Scientist: How does a nanobody grip a surface where greasy side chains lie among charged ones? It has to cover the former without stranding the latter away from water. That is the problem at this site, formed from helices, a strand and loops of a DUF2726 domain-containing protein from Aeromonas.

The target sequence is MVFGMKNNNKKSAYISSVPLNPLEMVFLNWIFESVPGRVVFPKIKLTDFVKQNQAAGGIVGPARAKLNSFLFLEECCVDFLICDSSFNPICAIDLVGNKDGRSKTHERRKARALIEAGIRHAIIDPRGNPEEKKGLIRNFSK

The starting nanobody is EVQLVESGGGLVQAGGSLRLSCVASGIDFSRHPMAWYRQPPGNERDWVATIFDTSTYYADSVKGRFTVSRDNAKNTLYLQMNSLEPEDTATYYCWDMTLGIWGQGTLVTVSS

Predicted starting complex, target first:
């Protein structure tokens, strides 16, 4: 019986993992190829780059609407955020199939919040024609 | 309240042509990337064409036969389908890639 061969992992509570799934890794490489001068943030929360408009909220509005908007933003992320060299957001990309189980209503509300913040949004299927995807990335990041 | 409604489907003989329309209501999609997909009977939904700004992209199976276009004044996406083949028989859907909204579909049947 060979018990001594099983135990190297028992001393470590934690192990490393690849942070992206295979389709996310392929898509990230297409971003690097297509727009090498841009800054890219994978898997970023909306609250890191979208804020409630204080001026709009400070004029007139029900407190419940402001609370609902705050709670919504805390629930949201995008698969990729592409920024200019000064870290200003240009566009956000979500991959088909990476929804975290969210409803279609939730996804549409996220897209509207991005549009209101002046950030373009596209939902892209990472499967299929690579030249279409790279072309979209280039055009969308302008 | 936001809707995409496809139309223009129907029965057509092989070699014929159809033009599909997708009218958006409740939103101005002029700055959104838009796509056409199709679902043949009993099969998965397949990508057909994509348009963003002036750039267009096509699946290999439809290149040279299909043309995607948009009329922003009418908030309408088009798919011109020429030289139709029985293999083009499917339900055709438009997709707003910014909002993740699909139309309800329009059936195209190509008889041999």
């Amino acid at each position: 019986m060979v018990f001594g061969m099983k135990n190297n992992n028992k001393k470590s509570a934690y192990i490393s993992s690849v942070p992206l799934n295979p389709l996310e890794m392929v898509f990230l490489n297409w971003i690097f190829e297509s727009v090498p001068g841009r800054v890219v943030f994978p898997k970023i929360k909306l609250t890191d780059f979208v804020k409630q408009n204080q001026a709009a909220g400070g004029i007139v509005g029900p407190a419940r609407a402001k609370l609902n908007s705050f709670l919504f933003l805390e629930e949201c992320c995008v698969d990729f955020l592409i920024c200019d060299s000064s870290f200003n957001p240009i566009c956000a990309i979500d991959l088909v199939g990476n929804k975290d189980g969210r409803s279609k209503t939730h996804e549409r509300r996220k897209a509207r919040a991005l549009i209101e913040a002046g950030i373009r949004h596209a939902i892209i299927d990472p499967r299929g024609n690579p030249e279409e995807k790279k072309g979209l990335i280039r055009n969308f990041s302008k | 309240e936001v809707q995409l409604v496809e139309s223009g489907g129907g029965l057509v003989q092989a070699g014929g042509s159809l033009r599909l329309s997708c009218v958006a209501s409740g939103i101005d999609f002029s700055r959104h990337p838009m796509a056409w997909y199709r679902q043949p009977p009993g099969n998965e939904r397949d990508w057909v064409a994509t348009i963003f700004d002036t750039s267009t992209y096509y699946a290999d199976s439809v290149k040279g036969r299909f043309t995607v276009s948009r009329d922003n004044a009418k908030n309408t996406l088009y798919l011109q389908m020429n030289s139709l083949e029985p293999e083009d028989t499917a339900t055709y859907y438009c997709w707003d890639m910014t909002l993740g909204i699909w139309g309800q579909g329009t059936l195209v049947t190509v008889s041999s």

Colleague: All structures and effects here come from comparing computed predictions, not from measurements. Numbering runs sequentially along each chain, with no antibody scheme. Each mutant is compared with the parent, the best design so far.

Scientist: Do R31H, Y57D and M97L together weaken or strengthen binding?

Colleague: They weaken it greatly in the prediction. In the parent, binder R31 sits near the like-charged target R120. Y57 in CDR2 lies against target E132 and G135 and hydrogen-bonds to N139, while M97 in CDR3 pairs backbones with target I123 and touches I124. The mutant has no reliable placement, and I cannot single out one change.

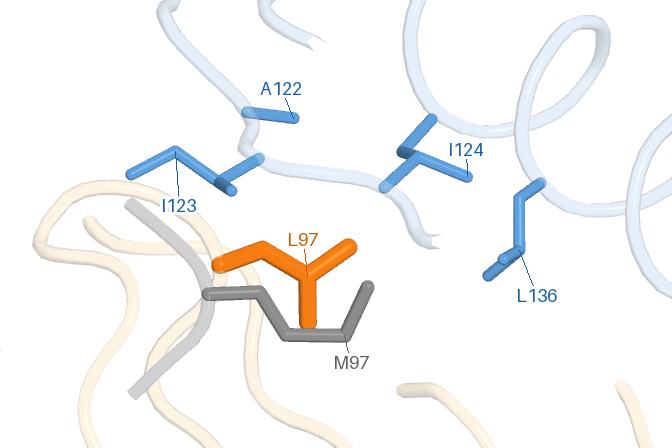
M97L near target A122, I123, I124 and L136, with the old side chain gray, the new one orange and target residues blue. Throughout, dashed lines are the polar contacts of just the one model drawn; only those that persist from model to model count as bonds in the text.

Scientist: F52Y, Y57W and G100D: keep or toss?

Colleague: Keep; predicted binding improves, and this becomes the parent. Both new CDR2 rings reach target L136, although binder positions 55 and 57 lose their hydrogen bonds to target N139. In CDR3, where glycine only grazed target I123, D100 rests against it and forms a salt bridge with target K99. Added burial and charge pairing may both help.

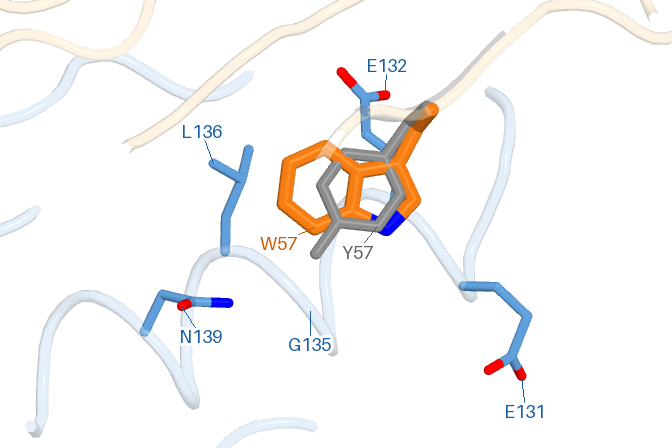
Y57W with target E131, E132, G135, L136 and N139.

Scientist: Is a mutant with I27V, T50S and I101L likely to gain or lose affinity?

Colleague: Likely to lose it, so the parent stays. Binder S50 keeps the hydrogen bond to target E132 but, lacking threonine's methyl, loses L136. Binder L101 only brushes target R108, where isoleucine sat snugly, and position 27 has no steady contact either way. Binder T98 also loses target I115. Thinner packing may outweigh the new hydrogen bonds from binder Y52 and S55 to target R120 and N139.

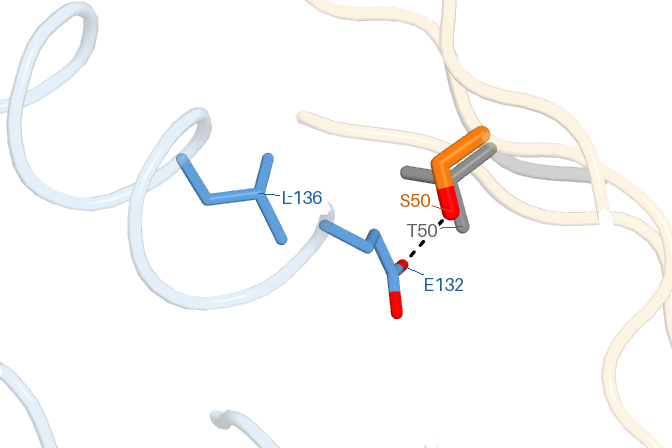
T50S with target E132 and L136.

Scientist: After Y52F, M97L and D100G, does the binder attach better?

Colleague: No, it is predicted to attach far less well, with no dependable pose. Two changes restore starting residues, removing the hydroxyl at 52 and the carboxylate that pairs with target K99. The third puts a branched side chain beside the target strand. Their shares cannot be separated.

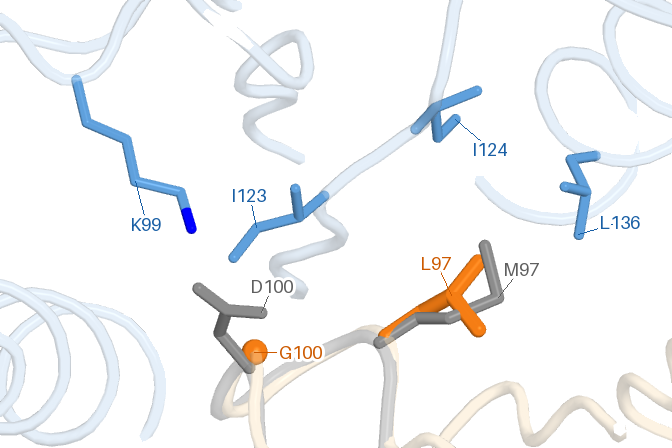
M97L and D100G laid onto the parent's pose, with target K99, I123, I124 and L136.

Scientist: Does D100S alone weaken or strengthen binding?

Colleague: It weakens predicted binding sharply. The parent's aspartate meets target K99 and I123, whereas the mutant cannot be placed with confidence. Serine is polar but shorter and neutral, which suggests that the carboxylate matters in this parent.

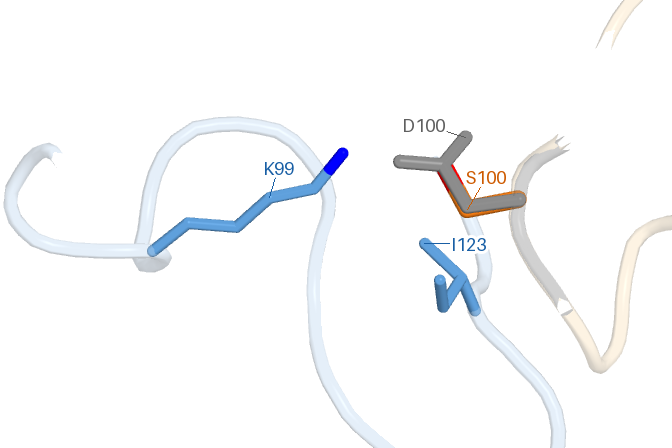
D100S laid onto the parent's pose, with target K99 and I123.

Scientist: Y52D, L99G and D100F: keep or toss?

Colleague: Toss; modelled binding is far worse, and no clear pose emerges. The binder gives up a ring covering target L136, N139 and F140, along with its salt bridge to target K99. Binder L99 only skims the helix from target R108 to I115, but glycine there could loosen CDR3. Any of these might contribute.

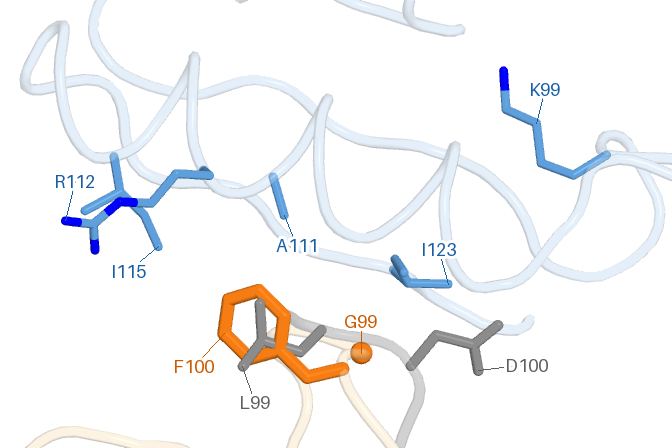
D100F and L99G with target K99, A111, R112, I115 and I123.

Scientist: Would you expect Y52F, M97F and L99R to gain or lose affinity?

Colleague: To lose a great deal, by the prediction. Without a trustworthy pose, I can only infer from the parent. Phenylalanine at 97 may crowd the backbone pairing with target I123, arginine brings positive charge toward target R108 and R112, and the binder's ring at 52 loses its hydroxyl.

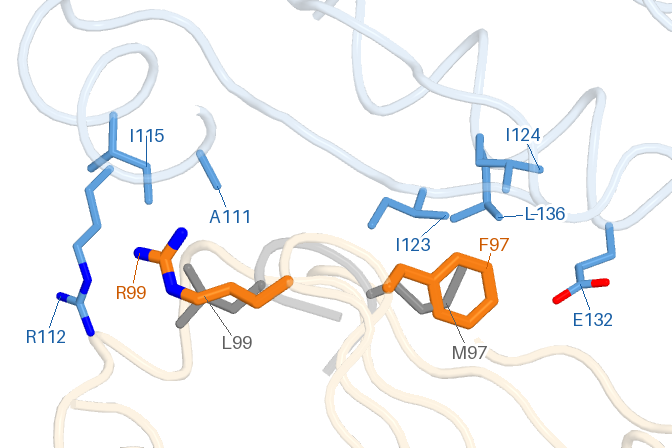
M97F and L99R laid onto the parent's pose, with target residues including R112, I115, I123 and I124.

Scientist: Does the binder attach better after Y52P?

Colleague: No, computed attachment is much poorer, and the placement is uncertain. Proline cannot offer the broad face that tyrosine lays over target L136, N139 and F140. It also lacks a backbone NH and may distort CDR2.

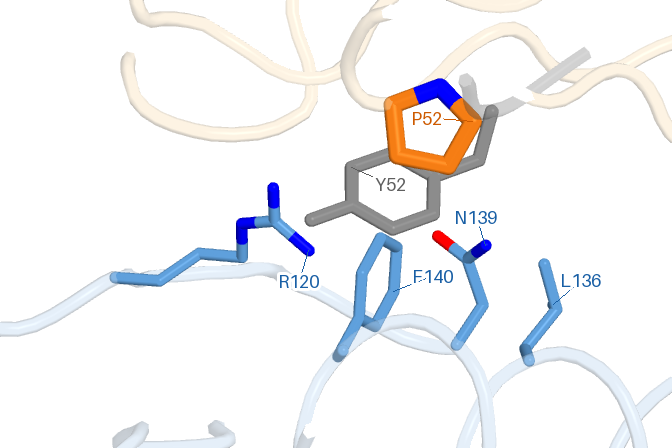
Y52P with target R120, L136, N139 and F140.

Scientist: Does T98F weaken or strengthen binding?

Colleague: It is predicted to weaken it severely. Binder T98 touches target I115 and H121, with its backbone hydrogen-bonded to H121 and its hydroxyl to that residue's backbone. The mutant finds no convincing pose, plausibly because phenylalanine removes the hydroxyl and adds bulk against the strand.

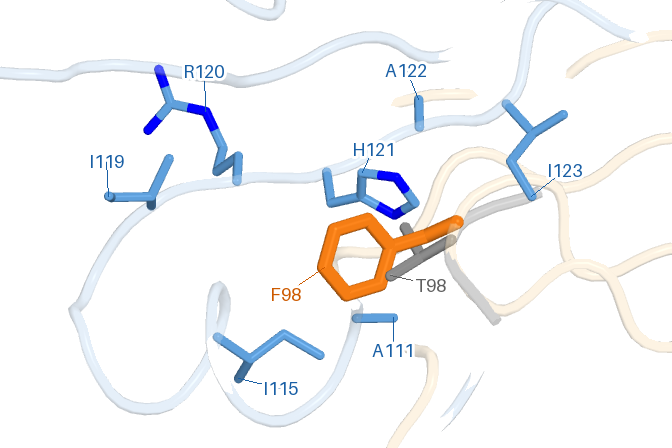
T98F laid onto the parent's pose, with target residues including I115, H121 and I123.

Scientist: F29I: keep or toss?

Colleague: Keep; modelled binding improves, making this the parent. Neither residue at this CDR1 position touches the target steadily. Elsewhere, binder L99 gains a hydrogen bond from its backbone to target R108 and settles against R112. The loops may shift indirectly, but the contacts don't show how.

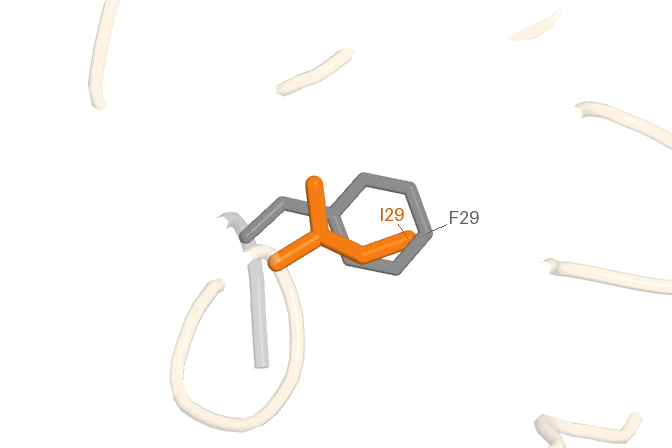
F29I, with no target residue close enough to draw.

Scientist: Is W57F likely to gain or lose affinity?

Colleague: Likely to lose it heavily, with no reliable pose. Binder W57 spans E132, G135 and L136 on a target helix, and phenylalanine offers less surface. Size may not be everything, since tyrosine has a defined place there in the starting design. Phenylalanine lacks both tryptophan's breadth and tyrosine's hydrogen-bonding hydroxyl.

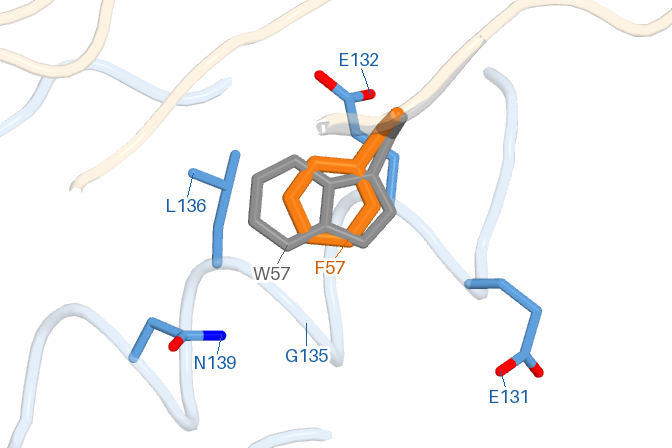
W57F laid onto the parent's pose, with target E131, E132, G135, L136 and N139.

Scientist: After T54E, does the binder attach better?

Colleague: No, it is expected to attach about as before, and the parent stays. Neither side chain at this CDR2 position makes lasting contact with the target, so the added charge probably stays in water.

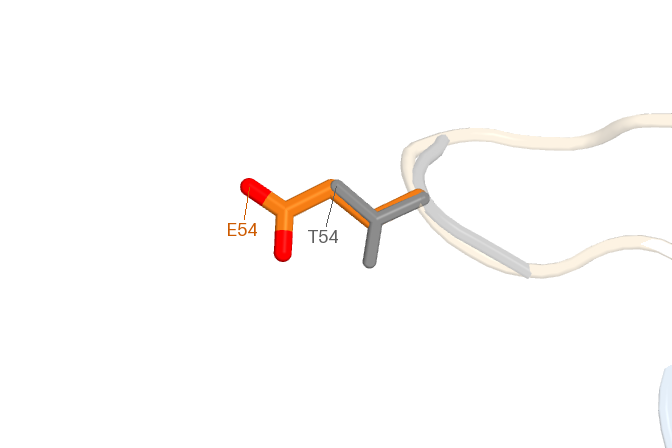
T54E, with no target residue near enough to show.

Scientist: Does D100F weaken or strengthen binding?

Colleague: It weakens computed binding greatly and leaves the pose unresolved. In this parent, D100 lies against target I123 and its backbone hydrogen-bonds to R108. The salt bridge to target K99 is absent here, so losing it cannot be the explanation. With serine also faring poorly, I infer that a compact acid suits these basic surroundings.

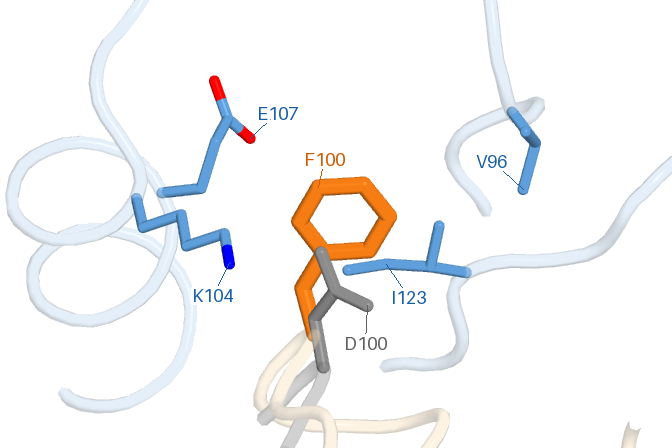
D100F with target V96, K104, E107 and I123.

Scientist: M97L by itself: keep or toss?

Colleague: Toss; predicted binding falls steeply, with no secure placement. Binder M97 pairs backbones with target I123 and leans on I124. Leucine has the same backbone groups, so methionine's flexible, unbranched shape may be what allows the fit. This change could account for the earlier losses in mutants carrying it, though their parents differ.

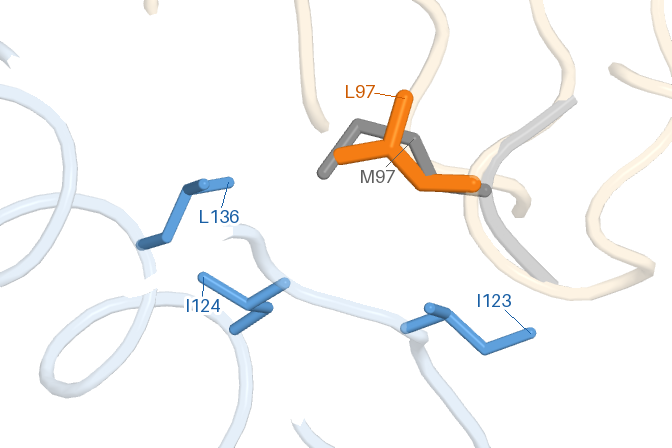
M97L laid onto the parent's pose, with target I123, I124 and L136.

Scientist: Is L99Y likely to gain or lose affinity?

Colleague: Likely to gain, and the change is kept. Tyrosine retains leucine's backbone hydrogen bond to target R108 and its contact with R112, and now also lies against R108, A111 and I115. The larger ring seems to cover this helix face better, including the arginines' hydrocarbon stems.

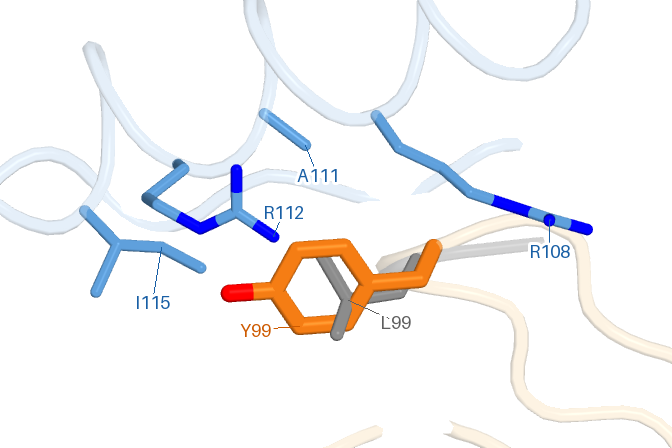
L99Y with target R108, A111, R112 and I115.

Scientist: Which design is best overall?

Colleague: The one carrying F29I, F52Y, Y57W, L99Y and G100D. Its predicted binding is far better than the start's, and its interface is modelled with confidence.

Its sequence is EVQLVESGGGLVQAGGSLRLSCVASGIDISRHPMAWYRQPPGNERDWVATIYDTSTWYADSVKGRFTVSRDNAKNTLYLQMNSLEPEDTATYYCWDMTYDIWGQGTLVTVSS

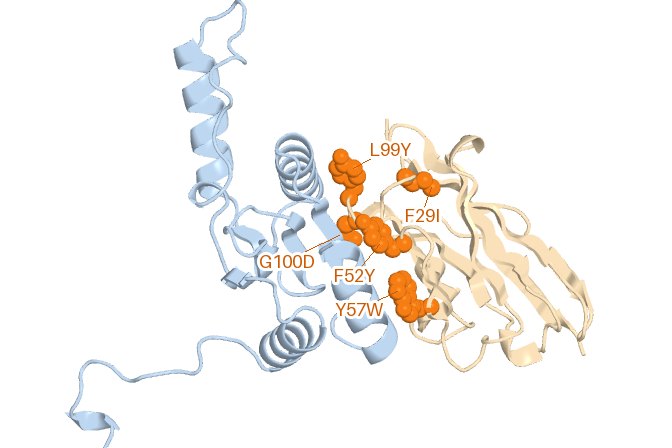
The whole final complex, with the target pale blue, the binder pale orange and side chains that differ from the start as orange spheres.

Scientist: What does this target want from a binder?

Colleague: The predictions favor a CDR3 that hydrogen-bonds along the target strand at H121 and I123, with flexible methionine at 97 and small, hydroxyl-bearing threonine at 98. Next come tyrosine at 99 against the helix and aspartate at 100, which pairs with target K104 in the final model. Binder W95 and I101 flank them, touching target I123 and R108 respectively.

Across target E132 to F140, they favor tryptophan at binder 57, with tyrosine at 52 and threonine at 50, though those two preferences rest mostly on combined changes. Binder P33 and W47 add packing, and isoleucine at 29 appears to help indirectly. The predictions argue against leucine at 97, a bulky ring at 98, serine or phenylalanine at 100, phenylalanine at 57 and proline at 52. Even a conservative-looking change can be costly where the fit is close.